Substitutions in a nanobody against a thioredoxin-like fold protein

The target is a thioredoxin-like fold domain-containing protein from the Terrabacteria group.

Target sequence: MSKIRVEAFVSIPPCSGGVAVKRLLKEIEAEYGDKVEIVYHTGPDDPAWEQYAITNAPGMVIGDLVKIVGLAPSKESLVGALREAGLE

Starting nanobody, numbered sequentially: QVQLQESGGGLVQAGGSLRLSCAASAALSRLLSVGWYRQAPGKERAAAAAADIDGFTLAADSVKGRFTISRDNAKNTVYLQMNSLKPEDTAVYYCAAYDKAYPHILYWGQGTQVTVSS

Backbone model:
Amino acid sequence: MSKIRVEAFVSIPPCSGGVAVKRLLKEIEAEYGDKVEIVYHTGPDDPAWEQYAITNAPGMVIGDLVKIVGLAPSKESLVGALREAGLE
Amino acid sequence: QVQLQESGGGLVQAGGSLRLSCAASAALSRLLSVGWYRQAPGKERAAAAAADIDGFTLAADSVKGRFTISRDNAKNTVYLQMNSLKPEDTAVYYCAAYDKAYPHILYWGQGTQVTVSS
Repeated sequence: MSKIRVEAFVSIPPCSGGVAVKRLLKEIEAEYGDKVEIVYHTGPDDPAWEQYAITNAPGMVIGDLVKIVGLAPSKESLVGALREAGLE
Repeated sequence: QVQLQESGGGLVQAGGSLRLSCAASAALSRLLSVGWYRQAPGKERAAAAAADIDGFTLAADSVKGRFTISRDNAKNTVYLQMNSLKPEDTAVYYCAAYDKAYPHILYWGQGTQVTVSS
């Protein structure tokens, strides 16, 4: 079973939105740990920012399908995006 | 408004260790997060490491396992412990933080030079 990849984009240091994204992803990891892989991208020298066209922190890319930029989504919205990417 | 002052930079041989300090003008419990950037000669400023108010840490791949963030709440100071230093770590190191009271404003220190000789 392949894990759904979540790319998280946070500044160093994290702003309030970045802390909110981190807290949300910790909840997701606790509930769906075997089914998701969370990768954190920081700083402007990480090529993933340009690769995924993330213009400002915070950002998230879920399963290469859903992109969220500039805010932490609700847990409901994030779970919805994960289900679109194959989470049961 | 939070003021940040770095110290602890200097010259160190490759393989050595150095601890940078970032003294804050406010209690550390007021800081949402604290981080370190570095700028090597001729290079753009790059993120090195950070810790948030929950103790969650982030680090660039180039420093993972070598740099550790800690704090001393009594002194309102955040530390960057740098181990196994390489010449490539030579840079000006900047402390930066978000204050919970003004969460959209990023406060910067003045920078401290770290030079790693081979």

All structures and binding effects described here are computed, not measured.

The first design carries F56->T in CDR2, and predicted binding is greatly reduced. The phenylalanine lies against target K22, K26 and Y40, whereas the variant cannot be placed reliably. Threonine is probably too small to cover the tyrosine ring and the aliphatic stems of the lysines.

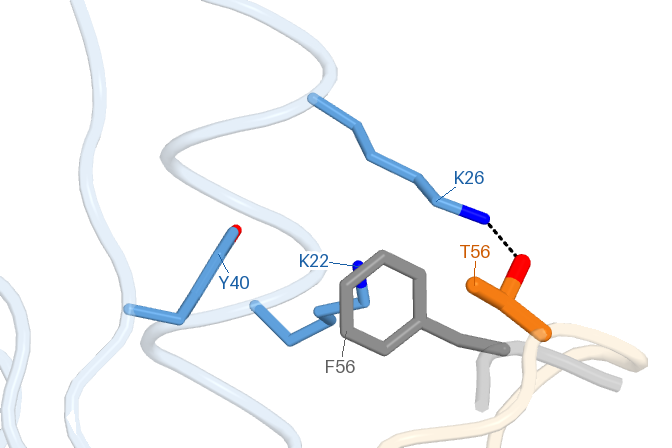
F56->T beside target K22, K26 and Y40, with the old side chain gray, the new one orange and target residues blue. Only one of the repeated predictions is pictured each time, with dashes for its possible hydrogen bonds; the text goes by what most predictions agree on, which may be fewer bonds.

Combining A50->G, I53->L and L58->V is computed to be favorable, and this becomes the working design. V58 keeps target I12, P14 and T42 but releases V10 and Y40, G50 only grazes I12, and L53 remains peripheral. Binder Y37 loses its packing against I12, while D52 gains target P14 and V19. Smaller side chains may let CDR2 settle differently, although no single substitution can be credited.

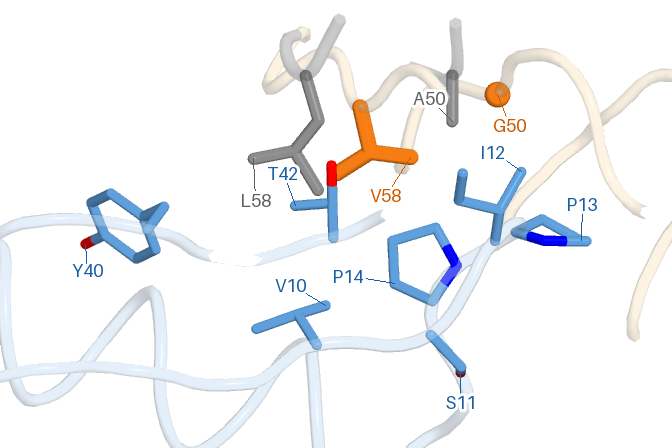
L58->V and A50->G near target V10, I12, P13, P14, Y40 and T42.

S29->V, V58->L and Y98->E together give a large predicted loss, with no dependable binding mode. Binder S29 has no stable contact, and leucine at 58 is accommodated in the starting design. Suspicion therefore falls on removing the Y98 ring from target P13, P14 and C15, though that change is not isolated here.

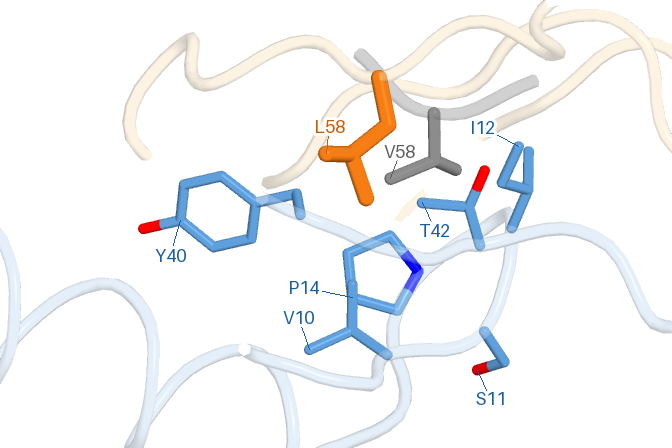
V58->L among target V10, I12, P14, Y40 and T42.

With L32->K and D54->I, the nanobody is far less likely to bind, by the model. Its placement becomes uncertain, plausibly because a charge replaces the leucine covering target C15, S16 and V19, while isoleucine cannot reproduce the aspartate's salt bridges to K22 and R23.

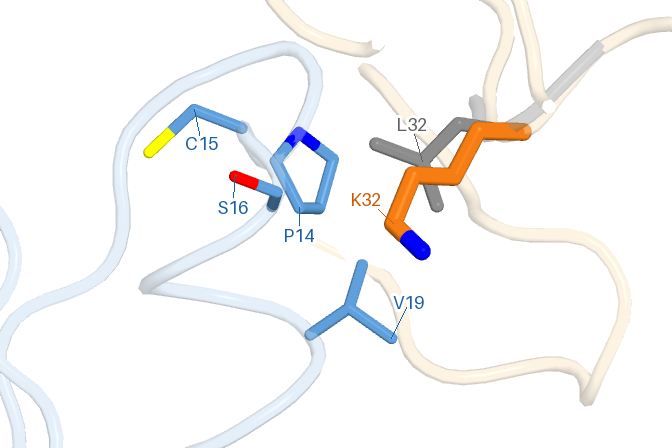
L32->K overlaid on the earlier pose, beside target C15, S16 and V19.

Pairing S33->G with F56->W is computed to be strongly unfavorable, and no convincing complex emerges. Binder S33 hydrogen-bonds to the backbone of target P14, and F56 contacts target K22 and Y40. Glycine removes the hydroxyl and may loosen CDR1, but its effect cannot be separated from that of the larger ring.

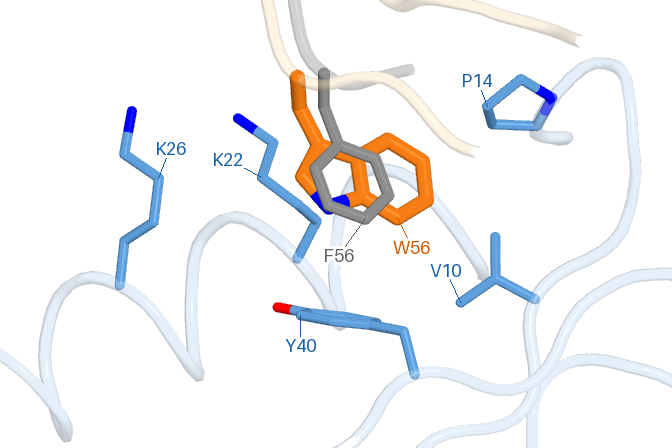
F56->W near target V10, P14, K22 and Y40.

Predicted binding falls sharply with D52->E and F56->Q, leaving the pose unresolved. Binder D52 forms a salt bridge with target K22 while touching P14 and V19. Glutamate keeps the charge but may be too long, and glutamine gives up the aromatic face presented to target K22 and Y40.

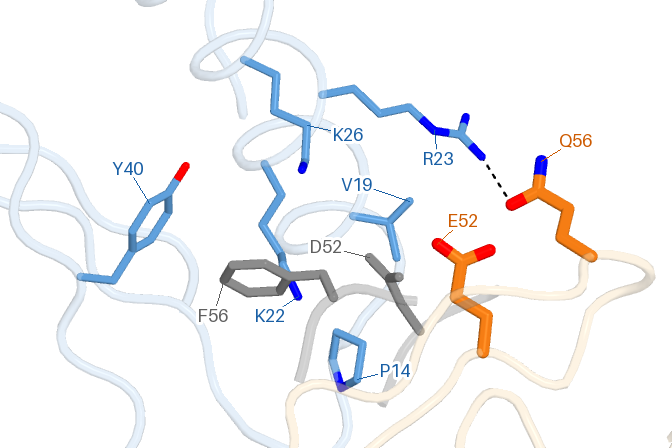
D52->E and F56->Q with target P14, V19, K22 and Y40.

The single substitution A96->L in CDR3 yields a predicted gain and is carried forward. Alanine scarcely reaches target P13, whereas leucine packs against it, and binder Y37 gives up its own contact there. The longer hydrophobic side chain appears to fill space beside the proline ring.

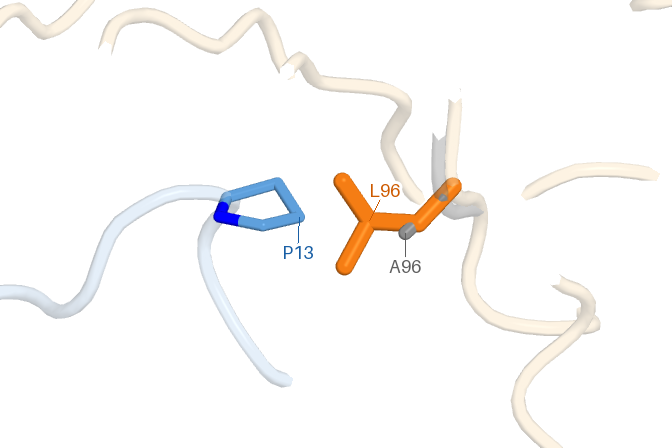
A96->L beside target P13.

The reversion L53->I leaves predicted binding essentially unchanged, and the working design keeps L53. Leucine brushes target V19 and R23, and isoleucine only R23, consistent with an edge position that accepts either isomer. Binder L32 loses its contact with target C15 at little apparent cost.

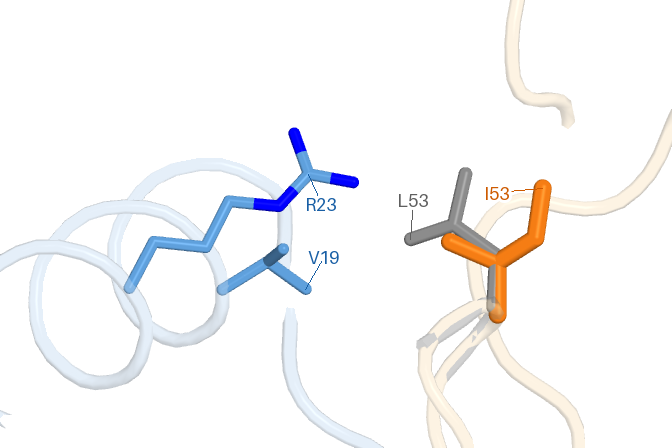
L53->I near target V19 and R23.

A design with L28->N, V58->D and Y98->E is much less likely to bind, by the model, and has no settled pose. Binder L28 makes no consistent contact, but V58 and Y98 between them cover target I12 through C15. Two carboxylates are probably poor partners for this largely nonpolar loop.

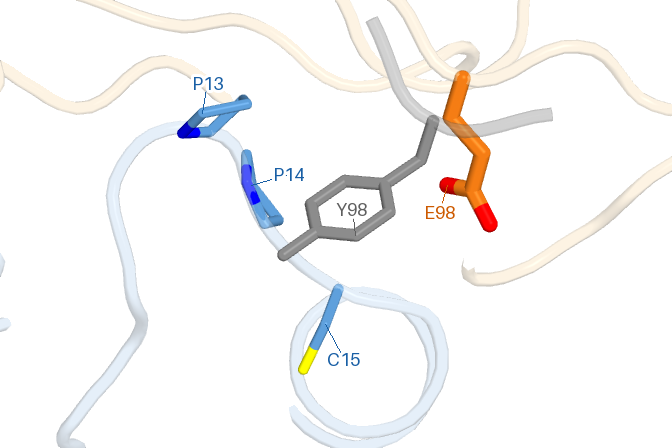
Y98->E overlaid on the earlier pose, beside target P13, P14 and C15.

G50->D, F56->Y and L96->W bring a large predicted loss and no reliable complex. Aspartate introduces charge where glycine skims target I12 and P13, tyrosine adds a hydroxyl near K22 and Y40, and tryptophan may crowd P13. Any of these could contribute.

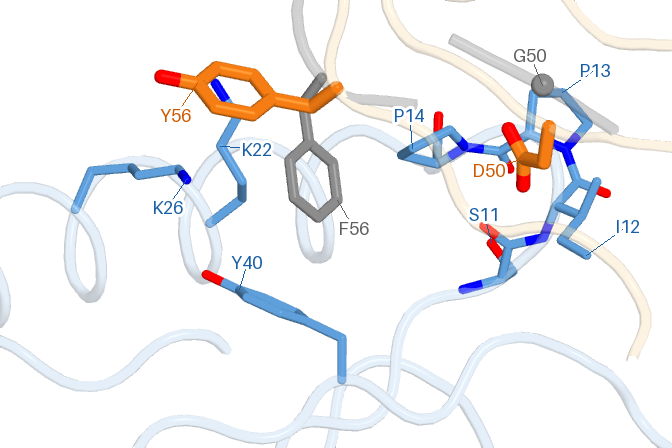
F56->Y and G50->D overlaid on the earlier pose, with target I12, P13, K22 and Y40.

With A51->I and F56->W, predicted binding is improved, and both enter the working design. W56 retains target K22 and Y40 and extends to V10 and P14, while I51 loses alanine's faint contact with P14. The broader ring is a plausible source of the gain, although I51 could act indirectly. The earlier loss involving W56 thus more likely reflects S33->G or the different background.

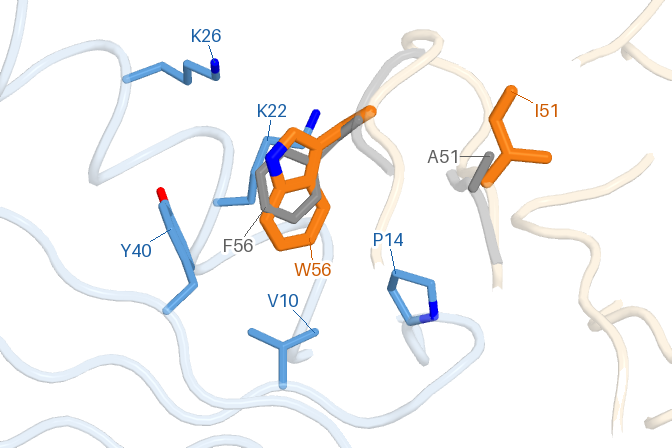
F56->W and A51->I with target V10, P14, K22 and Y40.

Y98->E alone is computed to be unfavorable. Tyrosine spans target P13, P14 and C15, but glutamate keeps only C15, and binder P103 loses its packing against target S16. This supports a role for aromatic packing on the prolines. The complex persists, so the accompanying substitutions or the background probably contribute to the larger losses in earlier E98 designs.

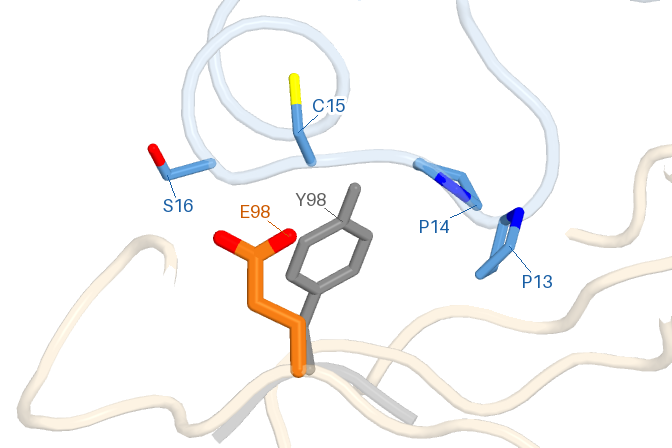
Y98->E beside target P13, P14, C15 and S16.

Introducing L32->I, G35->I and D54->Q greatly reduces predicted binding, and the model finds no firm placement. Neutral glutamine forfeits the salt bridges to target K22 and R23. The isoleucines may also disturb the fit, by adding bulk near target P13 and changing the shape offered to C15, S16 and V19.

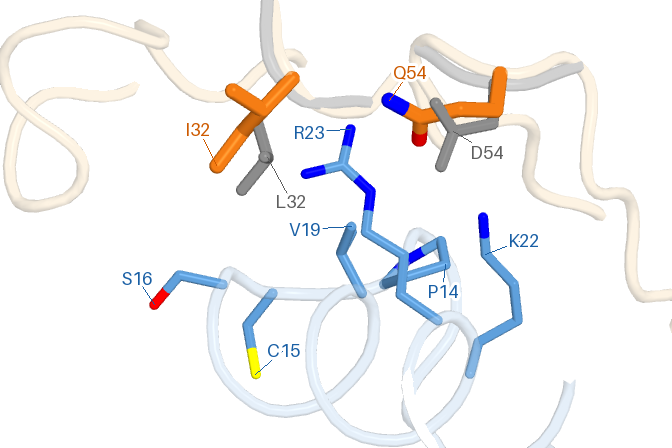
L32->I and D54->Q overlaid on the earlier pose, with target C15, S16, V19, K22 and R23.

For D52->Q with W56->D, the predicted loss is large and the pose indeterminate. Target K22 is deprived of both a salt-bridge partner and an aromatic neighbor. The new aspartate is unlikely to replace tryptophan against target V10, P14 and Y40.

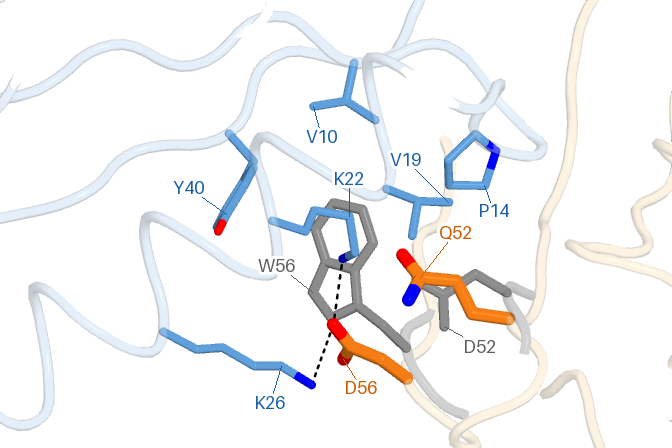
W56->D and D52->Q near target V10, P14, V19, K22 and Y40.

G50->L with D54->R is computed to be highly unfavorable, giving no trustworthy pose. Arginine would face target K22 and R23 with like charge where aspartate pairs with them, and leucine may not fit the space glycine leaves beside target I12 and P13.

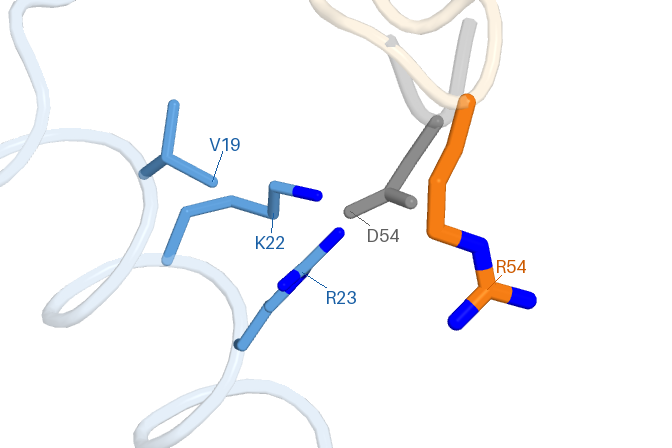
D54->R overlaid on the earlier pose, near target V19, K22 and R23.

The adjacent substitutions V58->M and A59->L make binding less likely, by the model. Methionine adds target P13 to valine's contacts, but L59 lacks the backbone hydrogen bond that A59 makes to target T42. Binder D52 and W56 also lose target V19 and P14, respectively. The added bulk may shift CDR2, outweighing any relief as binder D61 moves away from the like-charged target D45.

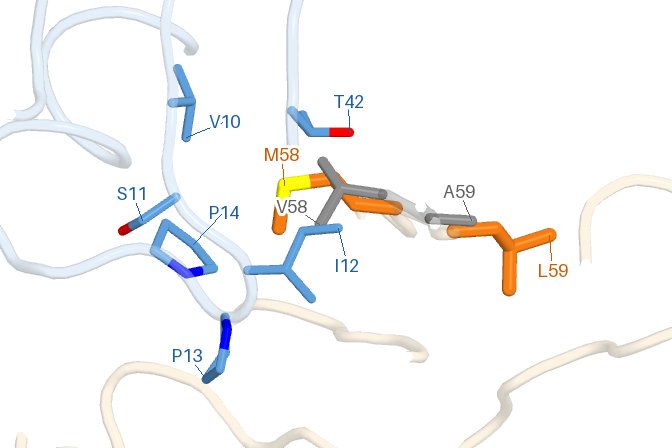
V58->M and A59->L with target I12, P13, P14 and T42.

Predicted binding is much reduced by V34->I, G35->V and Y98->V, with no well-defined complex. Binder V34 and G35 only lightly touch target P13, and enlarging them may cause crowding. Valine at 98 is probably too short to span target P13 through C15.

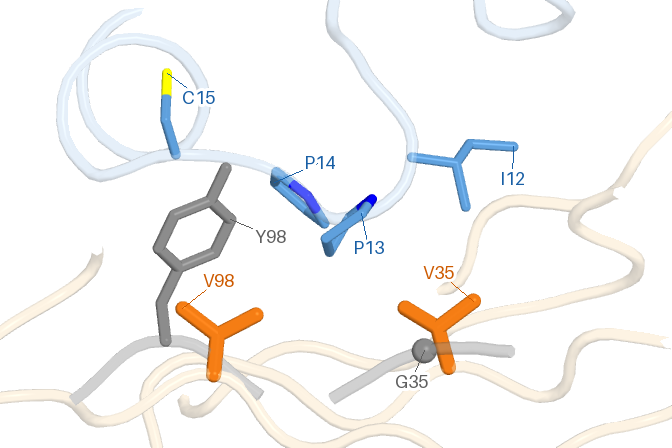
Y98->V and G35->V beside target I12, P13, P14 and C15.

D52->W, W56->Y and Y98->F produce a large predicted loss. The substitutions remove a salt bridge to target K22, shrink the ring against V10 and Y40, and delete a hydroxyl from the ring covering P13 through C15. Without a credible pose, their contributions remain unclear.

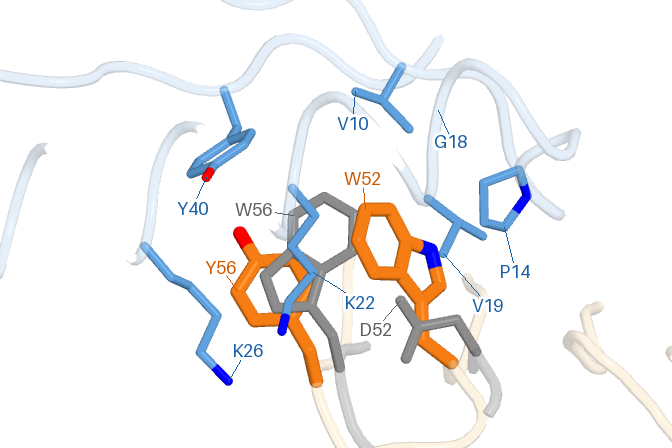
D52->W and W56->Y near target V10, P14, V19, K22 and Y40.

The best design overall carries A50->G, A51->I, I53->L, F56->W, L58->V and A96->L. Its interface is modelled with confidence, and its predicted binding is greatly improved over the start.

Final sequence: QVQLQESGGGLVQAGGSLRLSCAASAALSRLLSVGWYRQAPGKERAAAAGIDLDGWTVAADSVKGRFTISRDNAKNTVYLQMNSLKPEDTAVYYCLAYDKAYPHILYWGQGTQVTVSS

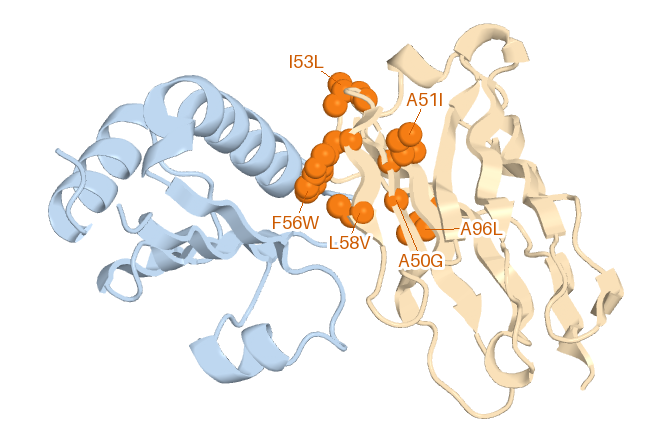
The final complex, with the target pale blue, the binder pale orange and side chains that differ from the start as orange spheres.

The predictions favor a binder that surrounds the target's I12 to C15 loop with well-fitted, largely nonpolar side chains: leucine at 96 against P13, tyrosine at 98 across P13 to C15, valine at 58 against I12 and P14, and leucine at 32 between C15 and V19. Hydrogen bonds from binder S33 to the target P14 backbone, and from the binder A59 backbone to target T42, accompany this packing. At the target helix, they favor aspartates at binder positions 52 and 54, opposite K22 and R23, and a large aromatic at 56, with tryptophan also reaching target V10, P14 and Y40. Position 53 accepts leucine or isoleucine.

The clearest things to avoid are threonine at 56 and glutamate at 98, each a predicted loss on its own. Combined substitutions argue, less directly, against removing either aspartate or S33, placing charge against the nonpolar loop, and adding bulk at binder positions 35, 50, 58 or 59.